# Nanobody designs against a Lactobacillaceae SnoaL-like domain-containing protein

Target sequence: MSNGTDMALISELVARERLFRARHNPEIRDCYYADATVATSWQQGPLSTFIGAESKEVDPRFVIVGSVSTPVVHLNGDKAYVELPTTTHMRMMVNGTLAELESYRRLIYRVERRDTKWKISRLTSINESDNLRPVIVGQDLHVIPQDFNGLRSSYQFLAYVRQAAGGQISQDLLGTDRPEEVERLYKETNAWLRAGV

Starting nanobody, numbered sequentially rather than by an antibody scheme: QVQLVETGGGLVQPGGSLKLSCAASGSSISGYIVGWYRQAPGKQRELVATMGSDGVTYSEDSVKGRFTISRDNAKNTVYLQMNSLKPEDTAVYYCNANQGDEFLPDYWGQGTQVTVSS

All structures and effects on binding described here were computed, not measured, and may be mistaken.

## Contacts around target residues 46–54

Design 1 combined p.Ile33Thr, p.Asn98Arg and p.Asp101Asn. In the parent, Ile33 lay against target Phe50 through Ala53, Asn98 hydrogen-bonded to the target Thr49 backbone, and Asp101 grazed target Trp42 and Ile64. The design ranked lower. Arg98 kept the backbone bond and Thr33 bonded to the backbone of target Gly52 and Ala53, but the pose shifted and binder Glu102 lost its salt bridge to target Arg105. Polar contacts may have been a poor substitute for isoleucine's packing, although no mutation was isolated.

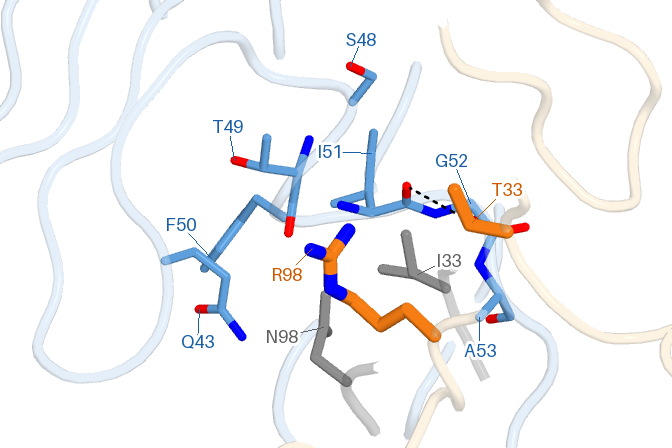
p.Ile33Thr and p.Asn98Arg near target Gln43 and Ser48 through Ala53, with old side chains gray, new ones orange and target residues blue. Each close-up shows one of several predicted models, with close polar atoms joined by dashes; the discussion ignores those that don't recur across predictions.

Design 2 carried p.Thr50Asn, replacing a CDR2 residue that hydrogen-bonded to target Ser48 and rested on Thr49. Its rank was essentially unchanged, and the parent was kept. Asn50 bonded to both the side chain and backbone of Ser48, perhaps offsetting lost packing on target Thr49 and Phe50.

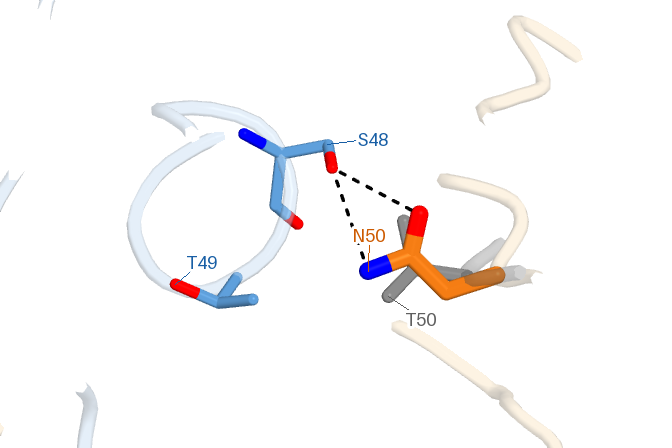
p.Thr50Asn beside target Ser48 and Thr49.

## CDR3 and the target arginines

Design 3 introduced p.Ile33Leu, p.Tyr58Phe and p.Glu102Arg. Ile33 covered target residues 50–53 and Tyr58 lay on target Pro46 and Ser48, while Glu102 formed salt bridges with target Arg18 and Arg105. This combination ranked below the parent. Phe58 preserved the ring contacts and Leu33 moved onto target Thr49, but Arg102 put a positive charge beside Arg105. Repulsion in place of attraction was the likeliest cause.

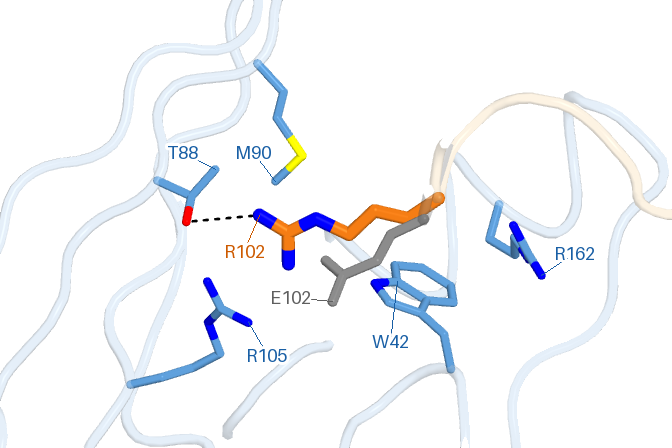
p.Glu102Arg near target Trp42, Arg105 and Arg162, with the old binder laid onto the new pose.

In design 4, p.Thr50His, p.Asp54Glu and p.Glu102Val altered the partners of target Ser48, Arg29 and the Arg18/Arg105 pair, respectively. It ranked far lower, and no reliable binding mode emerged. Valine could not supply the salt bridges of Glu102, but the larger residues at 50 and 54 may also have contributed.

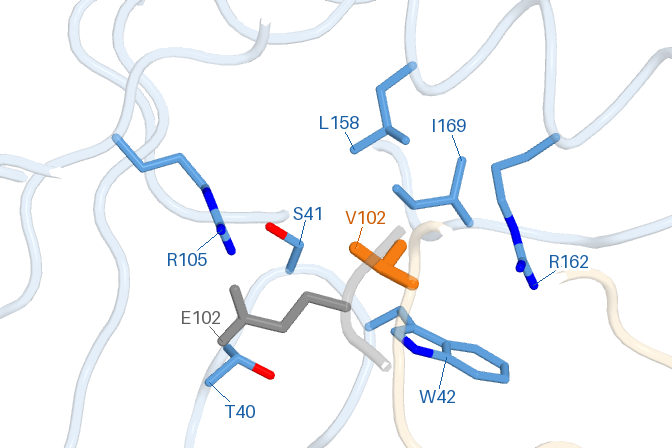
p.Glu102Val with target Trp42, Arg105 and Arg162.

Design 5 tested p.Pro105Phe, where the proline only brushed target Arg162, Ala165 and Gly167. It ranked level with the parent and was not retained. The ring settled against Arg162 and Ala165, so extra bulk apparently fitted beside this helix without adding much.

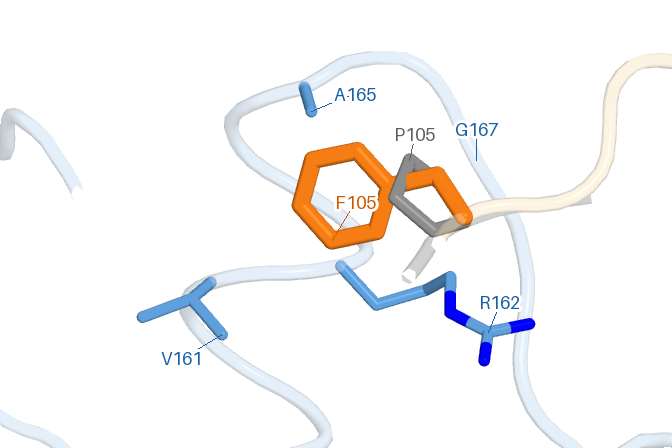
p.Pro105Phe beside target Val161, Arg162, Ala165 and Gly167.

Design 6 paired p.Asp101Glu with p.Pro105Ser, at positions only lightly touching target Trp42 and Ile64, and the Arg162 region, respectively. The ranking hardly moved, leaving the parent in place. Glu101 reached far enough to hydrogen-bond with target His24, and Ser105 remained peripheral. Losses elsewhere, including the bond from binder Asn98 to target Thr49, may have cancelled any gain.

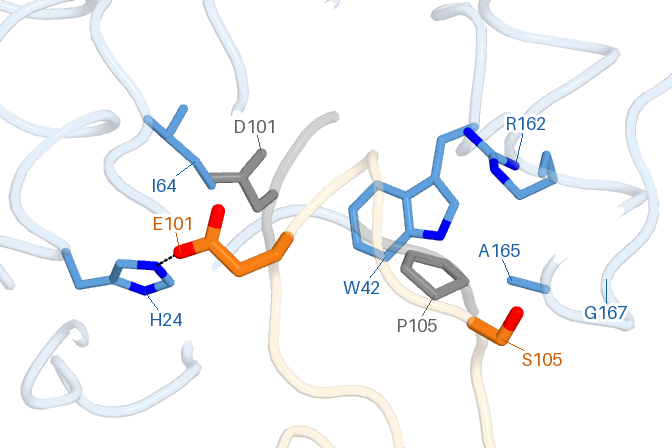
p.Asp101Glu and p.Pro105Ser with target His24, Trp42, Ile64 and Arg162.

## The target loop at residues 51–56 and its surroundings

Design 7 applied p.Ile33Leu alone to the CDR1 residue lying across target residues 50–53. It ranked about the same and was set aside. Leu33 contacted target Thr49, Phe50 and Ala53, suggesting that a similar hydrophobic side chain could serve. This also pointed away from Leu33 as the main problem in design 3.

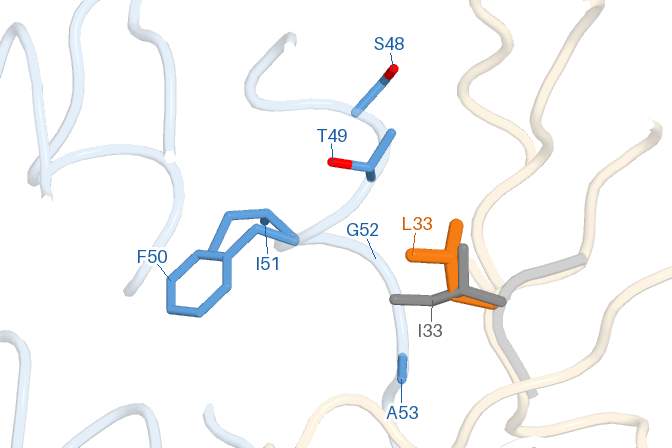
p.Ile33Leu against target Ser48 through Ala53.

Design 8 comprised p.Ser53Lys, p.Asn98Asp and p.Asp106Gln. Ser53 bonded to the backbone of target Gly52 and Glu54, Asn98 bonded to that of Thr49, and Asp106 skimmed the region around target Gln43. A lower rank resulted. Lys53 gained a salt bridge to Glu54, Asp98 switched to Gln43, and Gln106 made only faint contact. The new ion pair may not have repaid the loss of side-chain bonds to the target backbone.

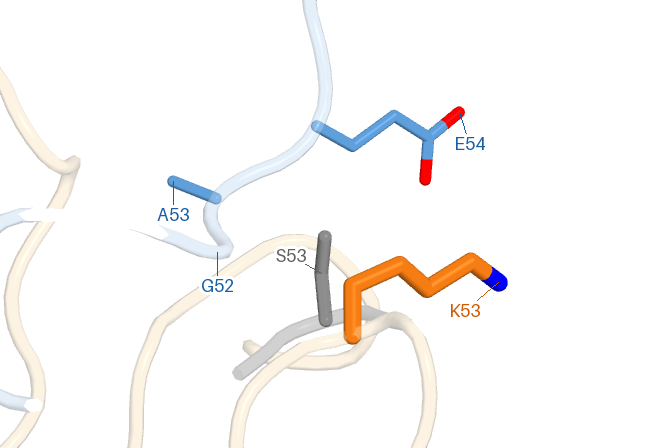
p.Ser53Lys beside target Gly52, Ala53 and Glu54.

Design 9 joined p.Ile33Gln, at the contact with target residues 50–53, to p.Pro105Ser, at the light contact near target Arg162. It fell far below the parent in rank, and its placement on the target was uncertain. Because Ser105 had been tolerated in design 6, the polar glutamine at a packing position was the stronger suspect.

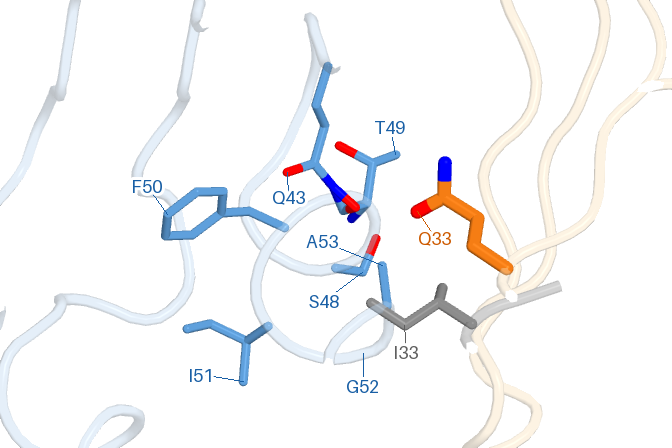
p.Ile33Gln with target Gln43 and Ser48 through Ala53.

In design 10, p.Gly100Tyr added a ring where glycine had scarcely met target Arg21, His24 and Ala53. The rank was comparable, so the parent stood. Tyr100 leaned on His24 and Ala53, and neighboring CDR3 residues gained packing on target Phe62 and Ile64. These added contacts did not explain the neutral result.

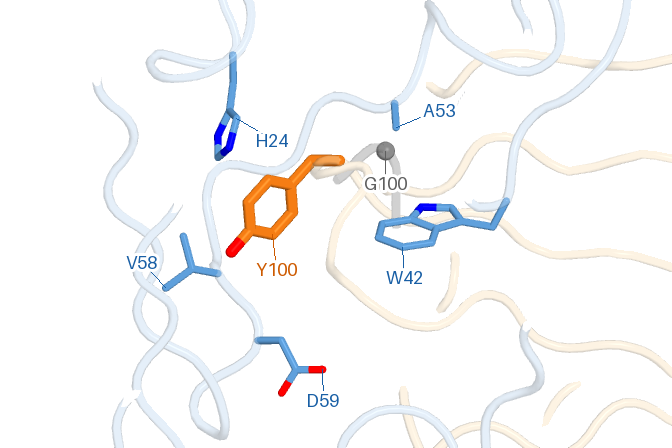
p.Gly100Tyr near target His24, Trp42 and Ala53.

Design 11 contained p.Gly52Tyr, p.Phe103Lys and p.Tyr107Phe. Binder Gly52 just touched target Gly52, and Tyr107 had no stable partner. Phe103 sat against target Thr88, Met90, Ser103, Arg105 and Leu158. The design ranked much lower and yielded no dependable pose. Lysine plausibly suited this partly hydrophobic, arginine-flanked pocket badly, although Tyr52 could also have crowded the target loop.

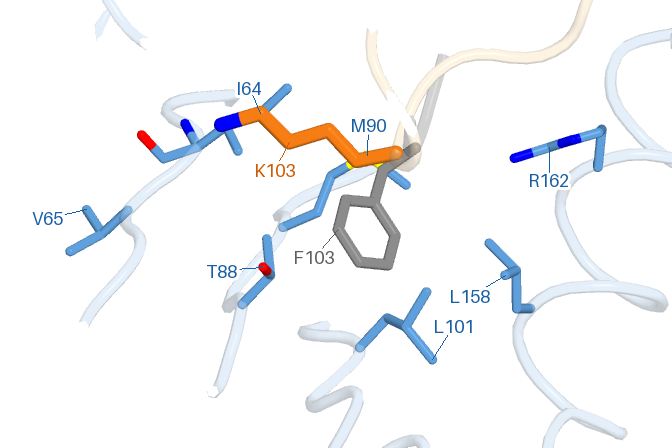
p.Phe103Lys near target Ile64, Thr88, Met90 and Leu158, with the variant laid onto the parent's pose.

Design 12 placed p.Ile33Ser and p.Gly52Ser opposite target residues 50–53, which Ile33 covered and binder Gly52 only grazed. It ranked lower than the parent. Ser33 retained only target Ala53, Ser52 added little, and binder Gly31 and Ser53 lost backbone bonds to the loop. A smaller residue at 33 may have left that loop less well supported.

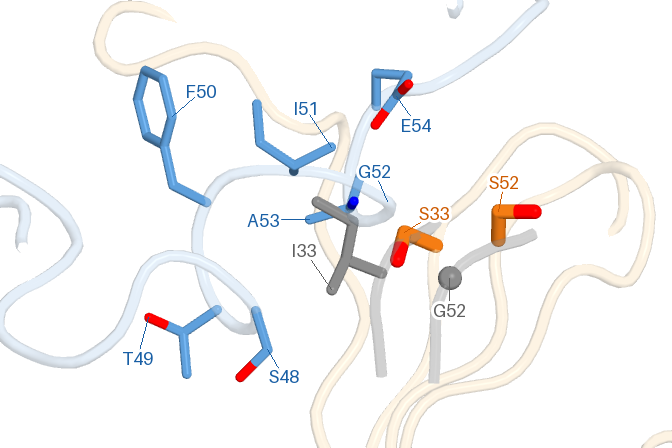
p.Ile33Ser and p.Gly52Ser facing target Ser48 through Glu54.

Design 13 combined p.Thr50Leu, p.Gly52Ser and p.Glu102Val, changing the hydrogen-bond partner of target Ser48, the glycine beside the target loop and the acid paired with target Arg18 and Arg105. Its rank was far lower, with no trustworthy pose. Like design 4, it altered Thr50 and removed the charge at 102 together, so their effects could not be separated.

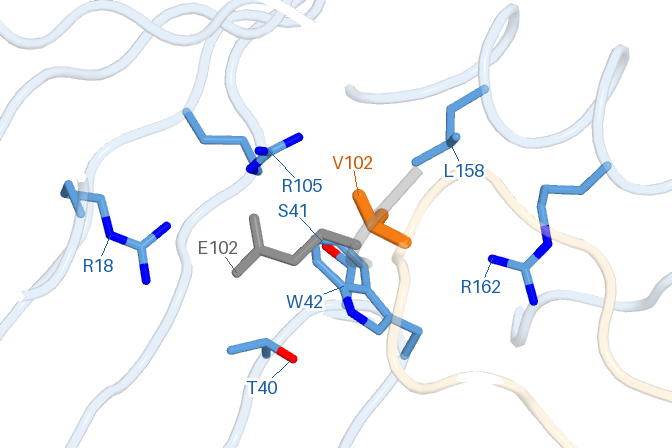
p.Glu102Val with target Arg18, Trp42, Arg105 and Arg162.

## Target Lys56 and the surface around Met90

Design 14 carried p.Tyr32Asp and p.Phe103Leu. Tyr32 made marginal contact with target Lys56, and Phe103 occupied the pocket formed around target Thr88, Met90 and Leu158. The design ranked higher and became the parent. Asp32 formed a salt bridge with Lys56, while Leu103 kept the pocket contacts and added a backbone hydrogen bond to target Trp42. Charge pairing, a better fit of the smaller hydrophobic residue, or both could have accounted for the gain.

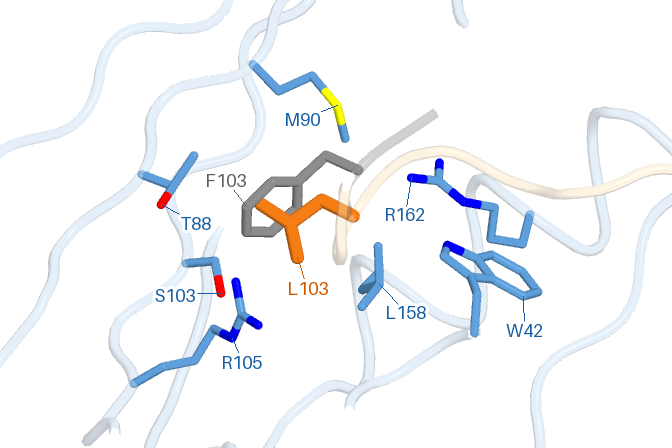
p.Phe103Leu among target Trp42, Thr88, Met90, Arg105 and Leu158.

Design 15 added p.Leu104Glu to this parent, in which Leu104 lay against target Ile64 and Met90 and bonded to Trp42 through its backbone. It also ranked higher and was carried forward. Glu104 had no persistent target contact, but binder Glu102 gained packing on Trp42 and Met90, and Gln99 on target Lys56. The benefit was probably indirect, perhaps from a resettling of CDR3.

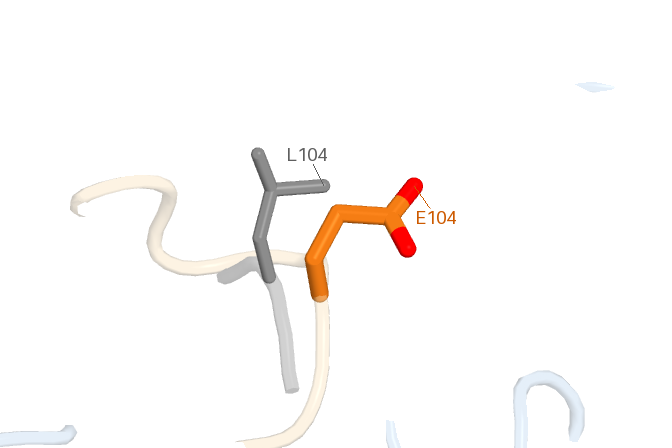
p.Leu104Glu, with the old binder laid onto the new pose and no target residue close enough to be drawn.

Design 16 introduced p.Gln99Glu, p.Asp101Asn and the reversion p.Glu104Leu. Gln99 rested on target Lys56, whereas Asp101 and Glu104 lacked steady partners. Ranking above its parent, this design replaced it. Glu99 stayed on Lys56, Asn101 and Leu104 touched the target only lightly, and binder Pro105 gained packing on target Ala165. A second acid near Lys56 may have helped, though no salt bridge from it appeared. Glu104 was evidently not needed in this background.

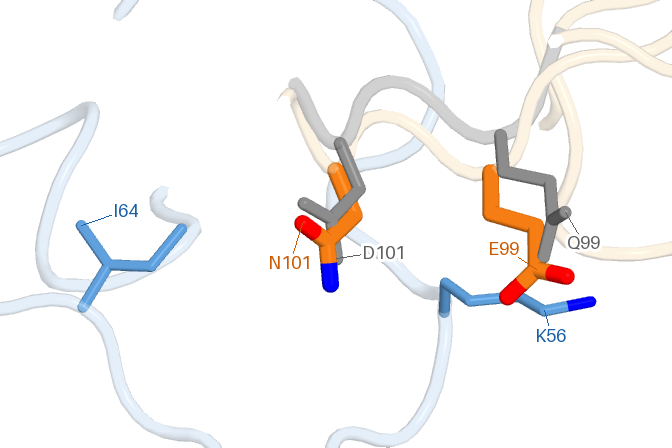
p.Gln99Glu and p.Asp101Asn with target Lys56 and Ile64.

## Acidic contacts in CDR2 and CDR3

Design 17 made p.Glu102Asp and p.Asp106Ala. In the parent, Glu102 paired with target Arg105, lay against Trp42 and Met90, and bonded through its backbone to Arg162. Asp106 hydrogen-bonded to target Gln43. The design ranked far lower. Asp102 formed salt bridges with target Arg18 and Arg105 but packed on Thr40 and Phe50 instead, and Ala106 lost contact. Binder Leu103 left target Met92, and Pro105 left Ala165 and Gly166, suggesting that the shorter acid pulled CDR3 out of position.

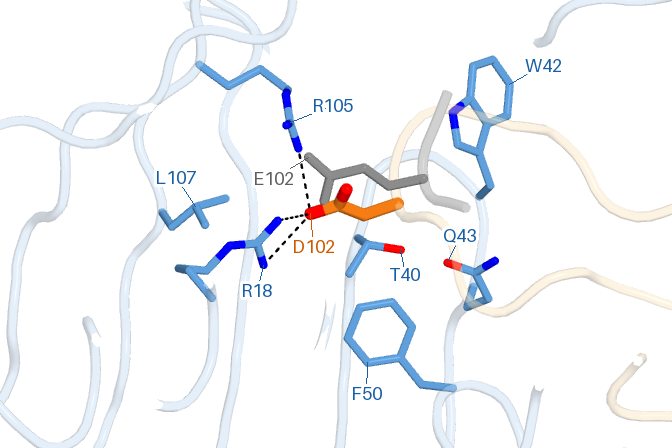
p.Glu102Asp near target Arg18, Thr40, Trp42, Phe50 and Arg105, with the old binder laid onto the new pose.

Design 18 combined p.Asp54Asn with p.Glu102Asp, at the residues salt-bridged to target Arg29 and Arg105, respectively. It too ranked far below the parent. Neutral Asn54 only brushed Arg29, and Asp102 again paired with Arg18 and Arg105 while the contacts with target Trp42, Met90, Met92 and Ala165 named above were lost. The repetition suggested that glutamate's length mattered as well as its charge, although Asp102 was never tested alone.

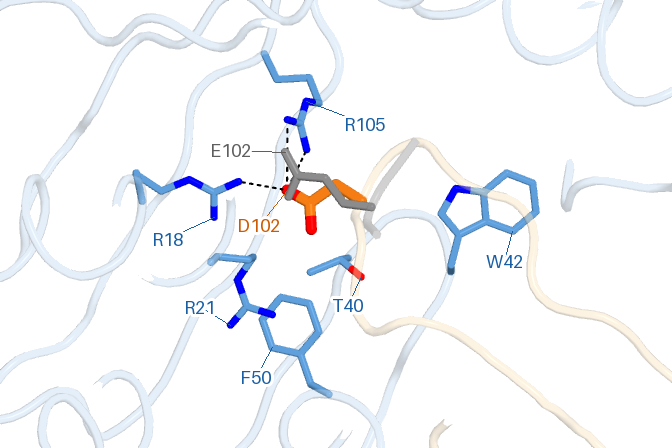
p.Glu102Asp near target Arg18, Arg21, Trp42 and Arg105, with the old binder laid onto the new pose.

## What the predictions favor

Design 16 was the best overall, ranking far higher than the starting nanobody, with a confidently predicted interface. Its net mutations were p.Tyr32Asp, p.Gln99Glu, p.Asp101Asn and p.Phe103Leu.

Final sequence: QVQLVETGGGLVQPGGSLKLSCAASGSSISGDIVGWYRQAPGKQRELVATMGSDGVTYSEDSVKGRFTISRDNAKNTVYLQMNSLKPEDTAVYYCNANEGNELLPDYWGQGTQVTVSS

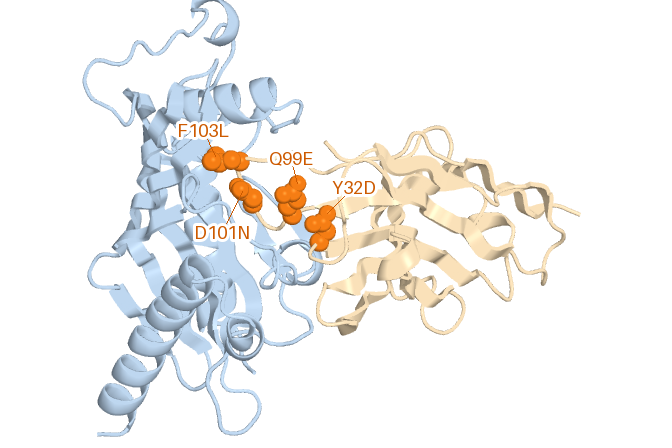
The final complex, with the target pale blue, the binder pale orange and side chains differing from the start as orange spheres.

The predictions favored acidic binder residues facing the target's basic ones: Glu102 at Arg105, Asp54 at Arg29, and Asp32 and Glu99 at Lys56. They also favored hydrophobic side chains at binder position 103, where leucine met target Met90 and Met92, and at 33, where isoleucine or leucine lay along the target loop. Binder Leu47 and Tyr58 covered target Pro46, while small polar residues at 50, 53 and 98 supplied hydrogen bonds to the target stretch from Ser48 to Ser55. Positions 100, 101, 104 and 105 appeared more tolerant.

The changes to avoid, judged from designs with several mutations each, were shortening, neutralizing or reversing the charge of Glu102, placing a polar residue at 33 or lysine at 103, enlarging binder Gly52, and putting histidine or leucine at 50. Additional contacts alone did not reliably improve predicted binding.